# Fitting a minibinder to a polyketide cyclase

Let us begin with the surface to be covered. Our target is a polyketide cyclase from Bacillota, and the site brings together largely hydrophobic strands, neighboring helices, and loops rich in polar and charged residues. Against it sits a minibinder of 63 residues.

Here is the target: MWKFEHTVTTTANAETIWNLYSDISTWVEWDKGIVHASLEGAFVAGTRGLLQPEGQDRLRFELKEVNPLHSFSDVTDMPDAGIQVHFTHHIVETAEGTSVTHKVMITGQNAEDLGPKIGAGMAKGIPHTIEGLVALALERERQHAV

And here is the starting binder: MSINEKKARKKIKGLSPEEREKVANSDDLGNIAAMQEFPESPSVVLQYFALLIKYKKVAKELS

In silico complex, binder last:
Amino acid sequence: MWKFEHTVTTTANAETIWNLYSDISTWVEWDKGIVHASLEGAFVAGTRGLLQPEGQDRLRFELKEVNPLHSFSDVTDMPDAGIQVHFTHHIVETAEGTSVTHKVMITGQNAEDLGPKIGAGMAKGIPHTIEGLVALALERERQHAV
Amino acid sequence: MSINEKKARKKIKGLSPEEREKVANSDDLGNIAAMQEFPESPSVVLQYFALLIKYKKVAKELS
């Protein structure tokens, strides 16, 4: 099992960030390198979706837990690699602002061997994904501050 | 056929038999994936690793 997490603190509101998570059409705006994102249903536990990096095959994912305004998780199965990749996203309001945490956990028969290696690559991108999310949230708040 | 399958077949067919054997027996695919400088979505890294796995599978098939 491999785990990694990263946290960014922002002045953006938790509701703004949640509205971006729960609106799949925004994912191509803040999840850099992704050219397609879709869900087969509502943003709730059990809904399946697709996520496509530019020039690559679509990844299939499933929403596992959805706690509005607070957190959601999803799982991507990589059967040819013998791993499952679990993503968890948390929003916590604090005295210092809104803390946004993205976690990744790699499980499966090959997780001990592959997890540290693939996880190291993903850890480089996770801070950038959060920064893109937060930047978009702040931009939307400025548009509504008129 | 998937994008990764098409890319892997094109790449591996262009290799010499010796090069194909080297790819087929490689144990360093995860290290190669980790060396990528992708300040982008972790999903990009996952699909790049899926492509490297395809390279190895096709190399074994064609060896």

All the structures are computer models, and the changes in binding are predictions that no experiment has checked. Each round makes one or more substitutions in the best binder so far, which we call the template.

## The strands beneath the fourth helix

Round 1 is S43->R, and the predicted effect is strongly positive. Serine, in the binder's fourth helix, only grazes the target. Arginine forms salt bridges with target D31 and D74 and lies against L51 and F87. Its long stem and charged tip probably suit this mixture of hydrophobic and acidic residues. R43 enters the template.

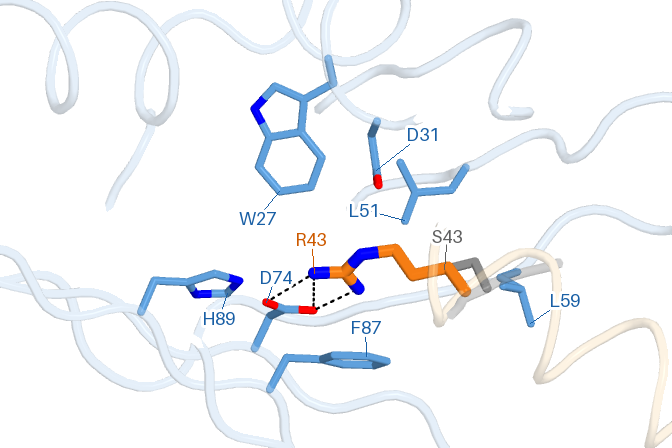
S43->R, with the old side chain in gray, the new one in orange, and target residues including D31, L51, D74 and F87 in blue. Only one of the repeated predictions is pictured each time, with dashes for its possible hydrogen bonds; the text goes by what most predictions agree on, which may be fewer bonds.

## The binder loop and its neighbors

Round 2, Q36->F + P39->R + Q47->F, is predicted to be strongly deleterious. In the binder loop, position 36 loses its backbone hydrogen bond to target K124, and position 39 loosens against H128. On the fourth helix, F47 reaches target I34 and L51 but cannot keep glutamine's hydrogen bond to the D57 backbone. Any of these could contribute.

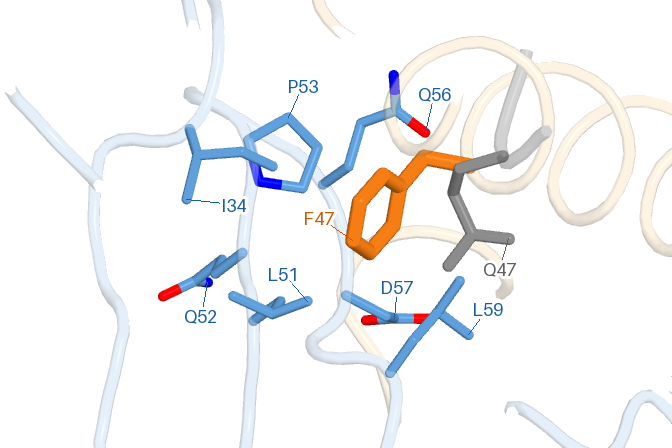
Q47->F among target I34, L51, P53, D57 and L59.

In round 3, P39->R + E40->K + Y48->N has a negative predicted effect. Binder R39 stays against target H128, position 40 remains marginal, and N48 gains a hydrogen bond to target Q56. Making the loop more positive near target K32 may outweigh that gain.

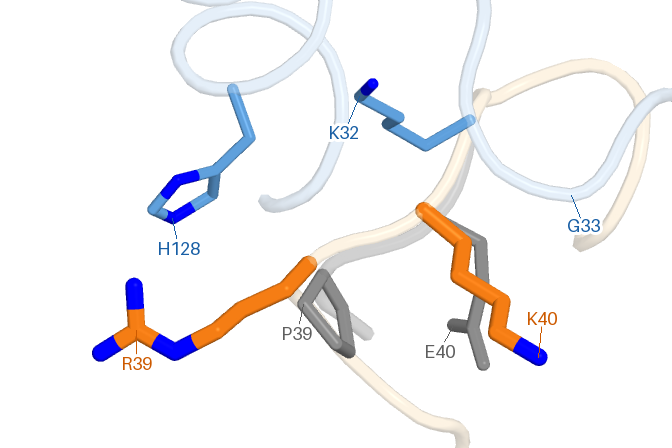
P39->R and E40->K near target K32, G33 and H128.

Round 4 combines Q36->F + P39->R + Y48->N, and the prediction is strongly negative. Contact with target H128 persists and the bond to Q56 appears again, but binder F36 lets go of target K124. That makes F36 a suspect, though it is not isolated.

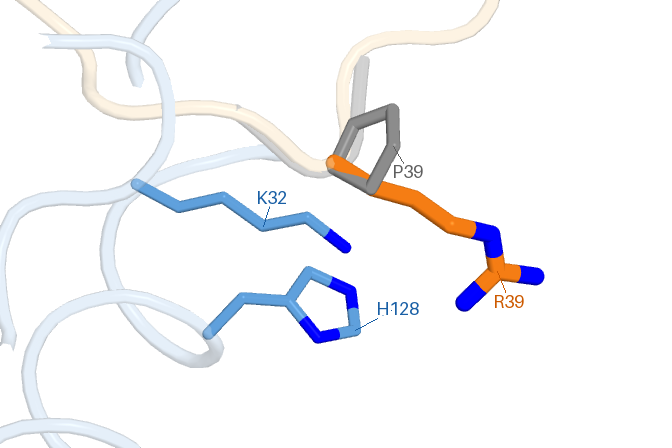
P39->R beside target K32 and H128.

What about P39->R alone? Round 5 predicts it to be neutral. Arginine rests against target H128 as proline does, while approaching the like charge of K32, and binder F38 loses a backbone hydrogen bond to target G125. The template stays as it is, and the earlier penalties seem to require the other substitutions.

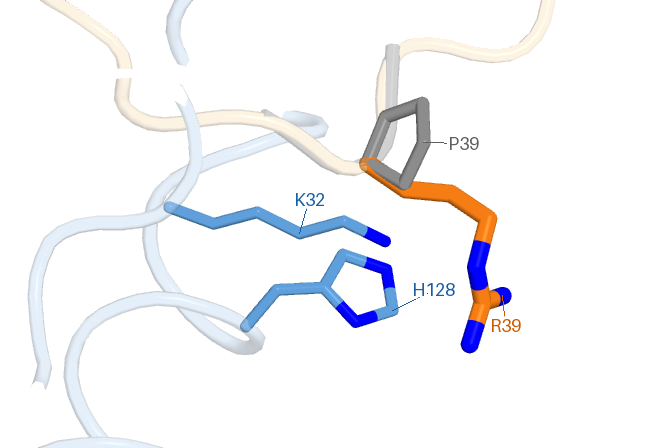
The single substitution P39->R, with target K32 and H128.

Round 6, L29->I + Q36->F + P39->A, brings a large negative predicted effect. Binder A39 still meets target H128, but I29, in the third helix, leaves target K117, and F36 again lacks the bond to K124. The hold on this target helix appears to loosen.

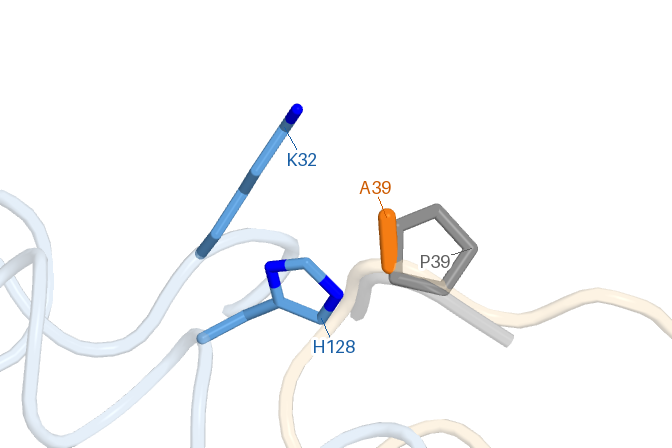
P39->A near target K32 and H128.

Round 7 takes L29->I by itself, and it is predicted to be deleterious. Both isomers touch target K117, so the contacts offer no explanation. Isoleucine branches closer to the backbone and may suit the binder's helix less well.

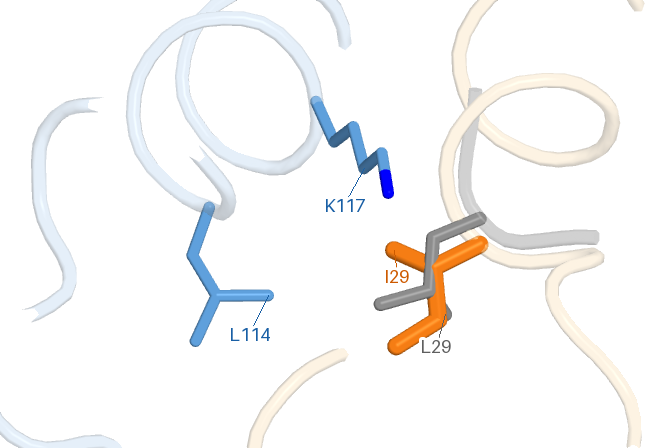
L29->I beside target L114 and K117.

## Around the edges of the site

For round 8, I3->N + F38->D + V45->W, the predicted effect is strongly negative. Binder N3, in the first helix, keeps target D57 but loses Q56. D38 trades packing against target G121 and K124 for a salt bridge with K32. W45 adds packing and a hydrogen bond at target I118, while neighboring binder L46 loses target M122. Crowding and lost aromatic packing are both plausible causes.

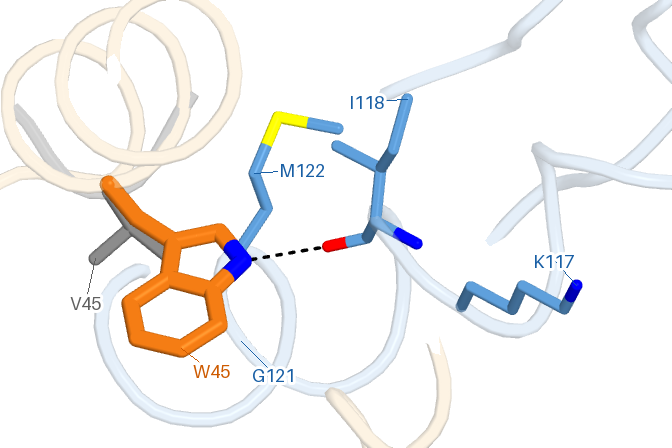
V45->W against target K117, I118, G121 and M122.

Round 9 reverses a charge with K57->E, which is predicted to be strongly deleterious. The lysine, late in the binder's fourth helix, donates a hydrogen bond to the backbone of target D80, whereas glutamate puts a negative charge near that acid. Repulsion may matter in this pose, though contacts with target K117 and A120 also disappear.

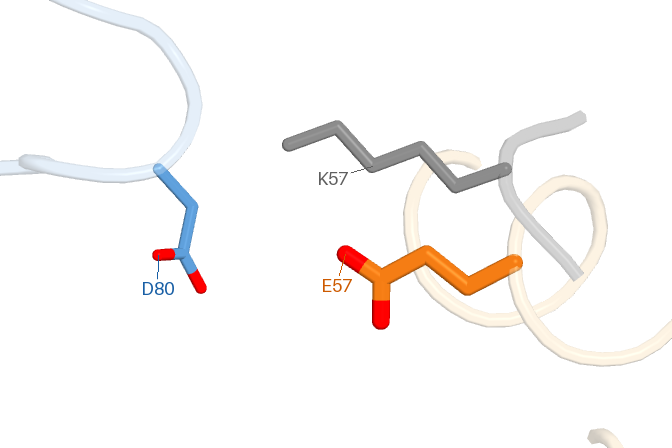
K57->E next to target D80.

Round 10 makes the opposite reversal, E40->K, and the prediction is sharply negative. Glutamate only skims target K32, while lysine lies against it, and binder A34 and Q36 lose their backbone hydrogen bonds to target K124. Perhaps the neighboring positive charges unsettle the loop.

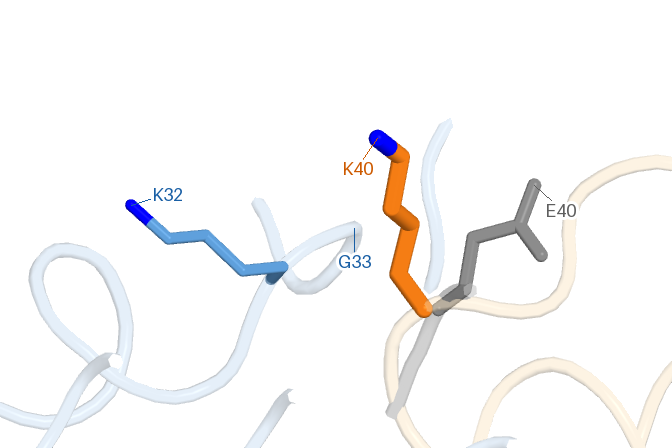
E40->K beside target K32 and G33.

With S26->I in round 11, the predicted effect is negative. Neither residue at this loop position contacts the target consistently, so the cause is presumably indirect. Around target K117, binder D27 and L29 give way to D28 and A34.

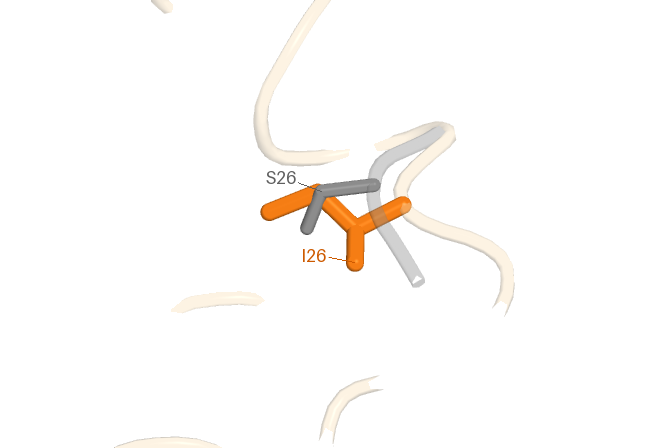
S26->I, with the old binder overlaid on the new pose and no target residue near enough to draw.

Round 12 joins D28->Y + P39->R + K57->E, and the combination is predicted to be beneficial. Binder position 28 has no lasting target contact before or after, R39 keeps target H128, and E57 gives up the bond to D80 without settling near it. Binder A33 shifts from target A120 to K117.

These contacts do not explain the gain. Recall that, singly, P39->R is predicted to be neutral and K57->E strongly deleterious. Since D28->Y is not tested alone, we cannot credit it either. All three enter the template, alongside R43.

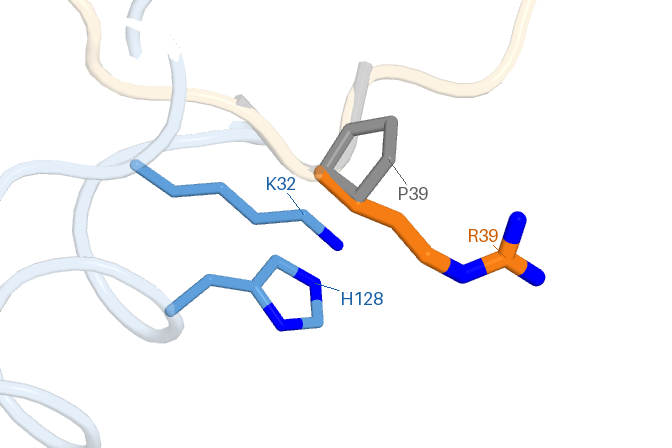
P39->R from the triple substitution, with target K32 and H128.

## The hydrophobic center and its flanks

Round 13, P42->R, has a strongly negative predicted effect. Proline, at the start of the binder's fourth helix, nestles against target F87, M122 and I126. Arginine keeps those partners and adds hydrogen bonds to target H89, H102 and T129, but binder A33 and V44 lose contacts. Burying a long, charged side chain here probably costs more than the new bonds return.

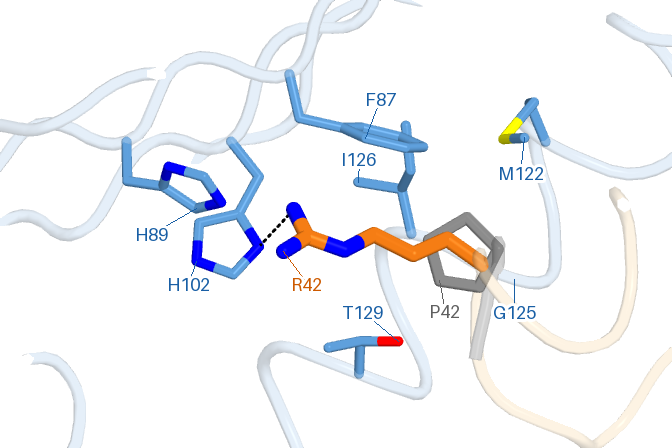
P42->R among target F87, H89, H102, M122, I126 and T129.

In round 14, A33->L is predicted to be deleterious. Alanine, in the third helix, sits against target K117, with a backbone hydrogen bond to K124. Leucine loses that bond and only brushes K117, suggesting that a small side chain lets the helices approach closely.

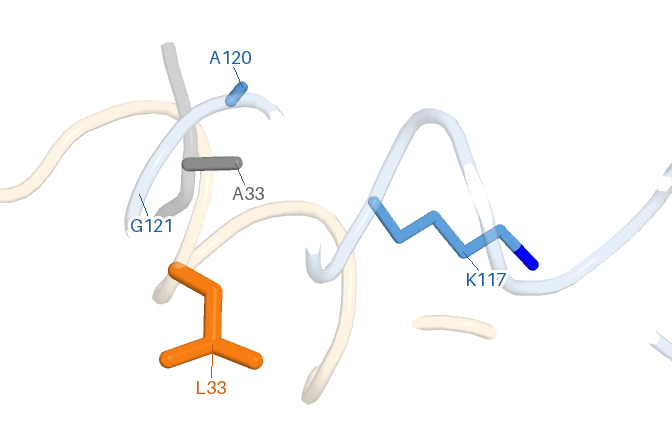
A33->L near target K117, A120 and G121.

Round 15 isolates Q47->F, and the prediction is strongly negative. Glutamine hydrogen bonds to the backbone of target D57 and R58. Phenylalanine gains hydrophobic contact with target I34 and L51 but has no polar group to offer. This target loop seems to need a hydrogen-bonding partner.

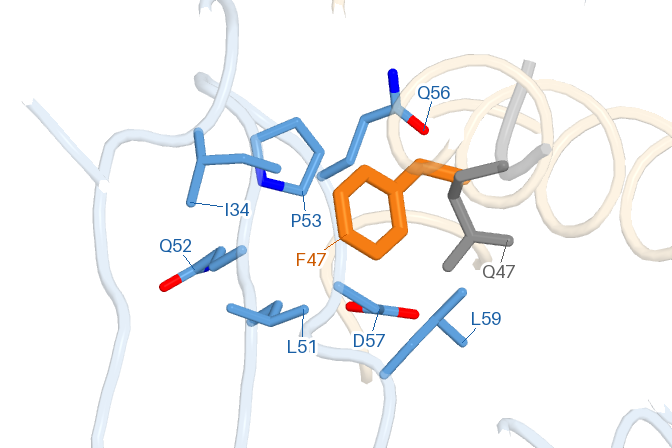
Q47->F with target I34, L51, P53, Q56 and D57.

For R39->Q, in round 16, the predicted effect is negative. Both side chains meet target H128, so the local contact does not tell us why. Elsewhere, binder Q47 and Y48 lose hydrogen bonds to target R58 and Q56, and binder F49 leaves target G121.

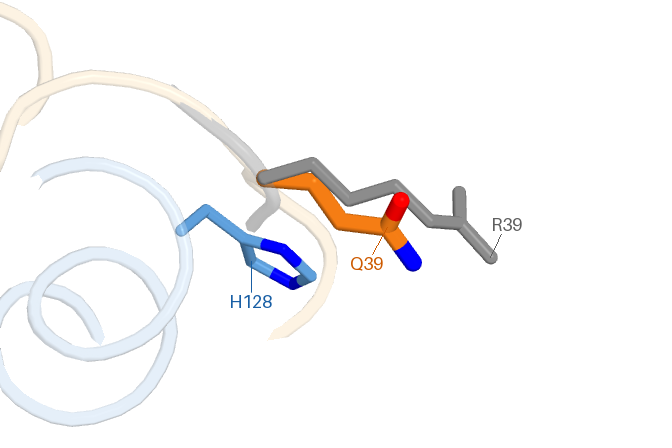
R39->Q beside target H128.

Round 17 tries L46->F, predicted to be strongly deleterious. Leucine fits against target M78, V85 and M122, and the ring adds L59, T76 and F87. Meanwhile, binder L29 and A33 come away from target K117, and A33 from K124. The extra bulk may shift the binder at the expense of its third helix.

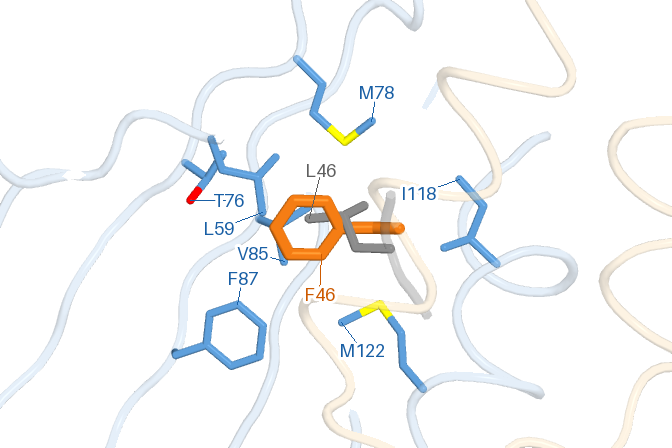
L46->F among target L59, T76, M78, V85, F87 and M122.

Round 18 assembles A33->L + E40->K + Q47->F, with a large negative predicted effect. Binder L33 exchanges target K117 and K124 for I118, K40 drifts from target K32, and F47 again forfeits the bonds to the target backbone. Each is predicted to be deleterious alone, and this time combining them brings no rescue.

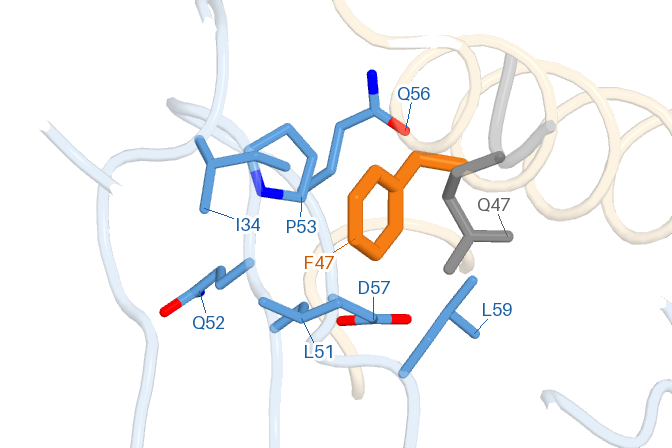
Q47->F from the triple substitution, near target I34, L51, P53 and L59.

In round 19, I3->K + R39->D + Y48->R is predicted to be strongly deleterious. Binder K3 loses the backbone hydrogen bond to target D57 and approaches positively charged R58. D39 gains a salt bridge with target K32, while R48 loses its backbone bond to target Q56. Disturbing this target loop may be the cost, but we cannot separate the three effects.

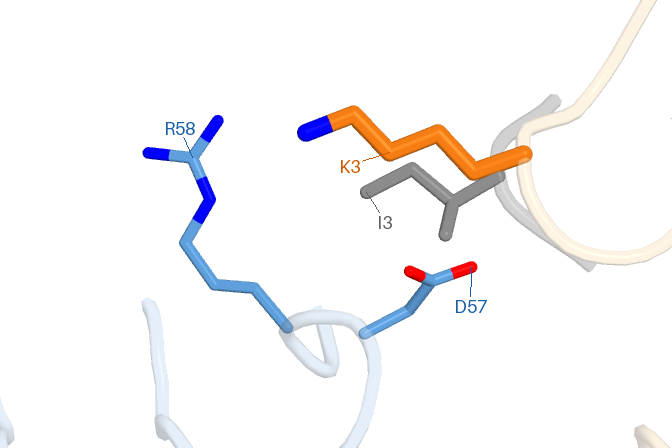
I3->K near target D57 and R58, with the old binder overlaid on the new pose.

## The interface as a whole

The best design comes from round 12 and carries D28->Y + P39->R + S43->R + K57->E. Relative to the start, the predicted effect is strongly positive, and the interface is modeled with confidence.

Here is its sequence: MSINEKKARKKIKGLSPEEREKVANSDYLGNIAAMQEFRESPRVVLQYFALLIKYKEVAKELS

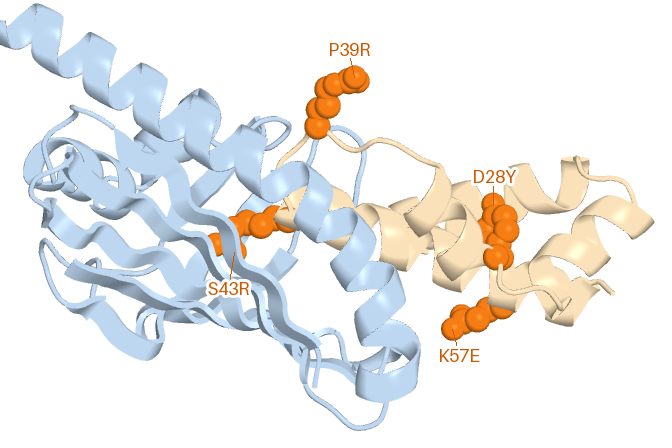
The final complex, with the target in pale blue, the binder in pale orange, and the side chains that differ from the start as orange spheres.

So what does this target want? Most clearly, the predictions favor arginine at binder position 43, pairing with target D31 and D74 and hydrogen bonding to H89. Around it they favor compact hydrophobic residues, binder P42, V45 and L46, with Q47 supplying an amide to the target's loop backbone.

On the flank, they favor binder L29 and a small A33 against target K117, backbone hydrogen bonds to target K124, and binder E40 beside target K32. At binder position 39, arginine is preferred to glutamine, while Y28 and E57 are supported only in combination with it.

The predictions argue against added bulk at binder positions 33, 42 and 46, phenylalanine at 47 and possibly 36, lysine at 40, and isoleucine at 26 or 29. Larger side chains often gain local contacts while others are lost, so the models favor a binder that fills the center and keeps both flanks seated.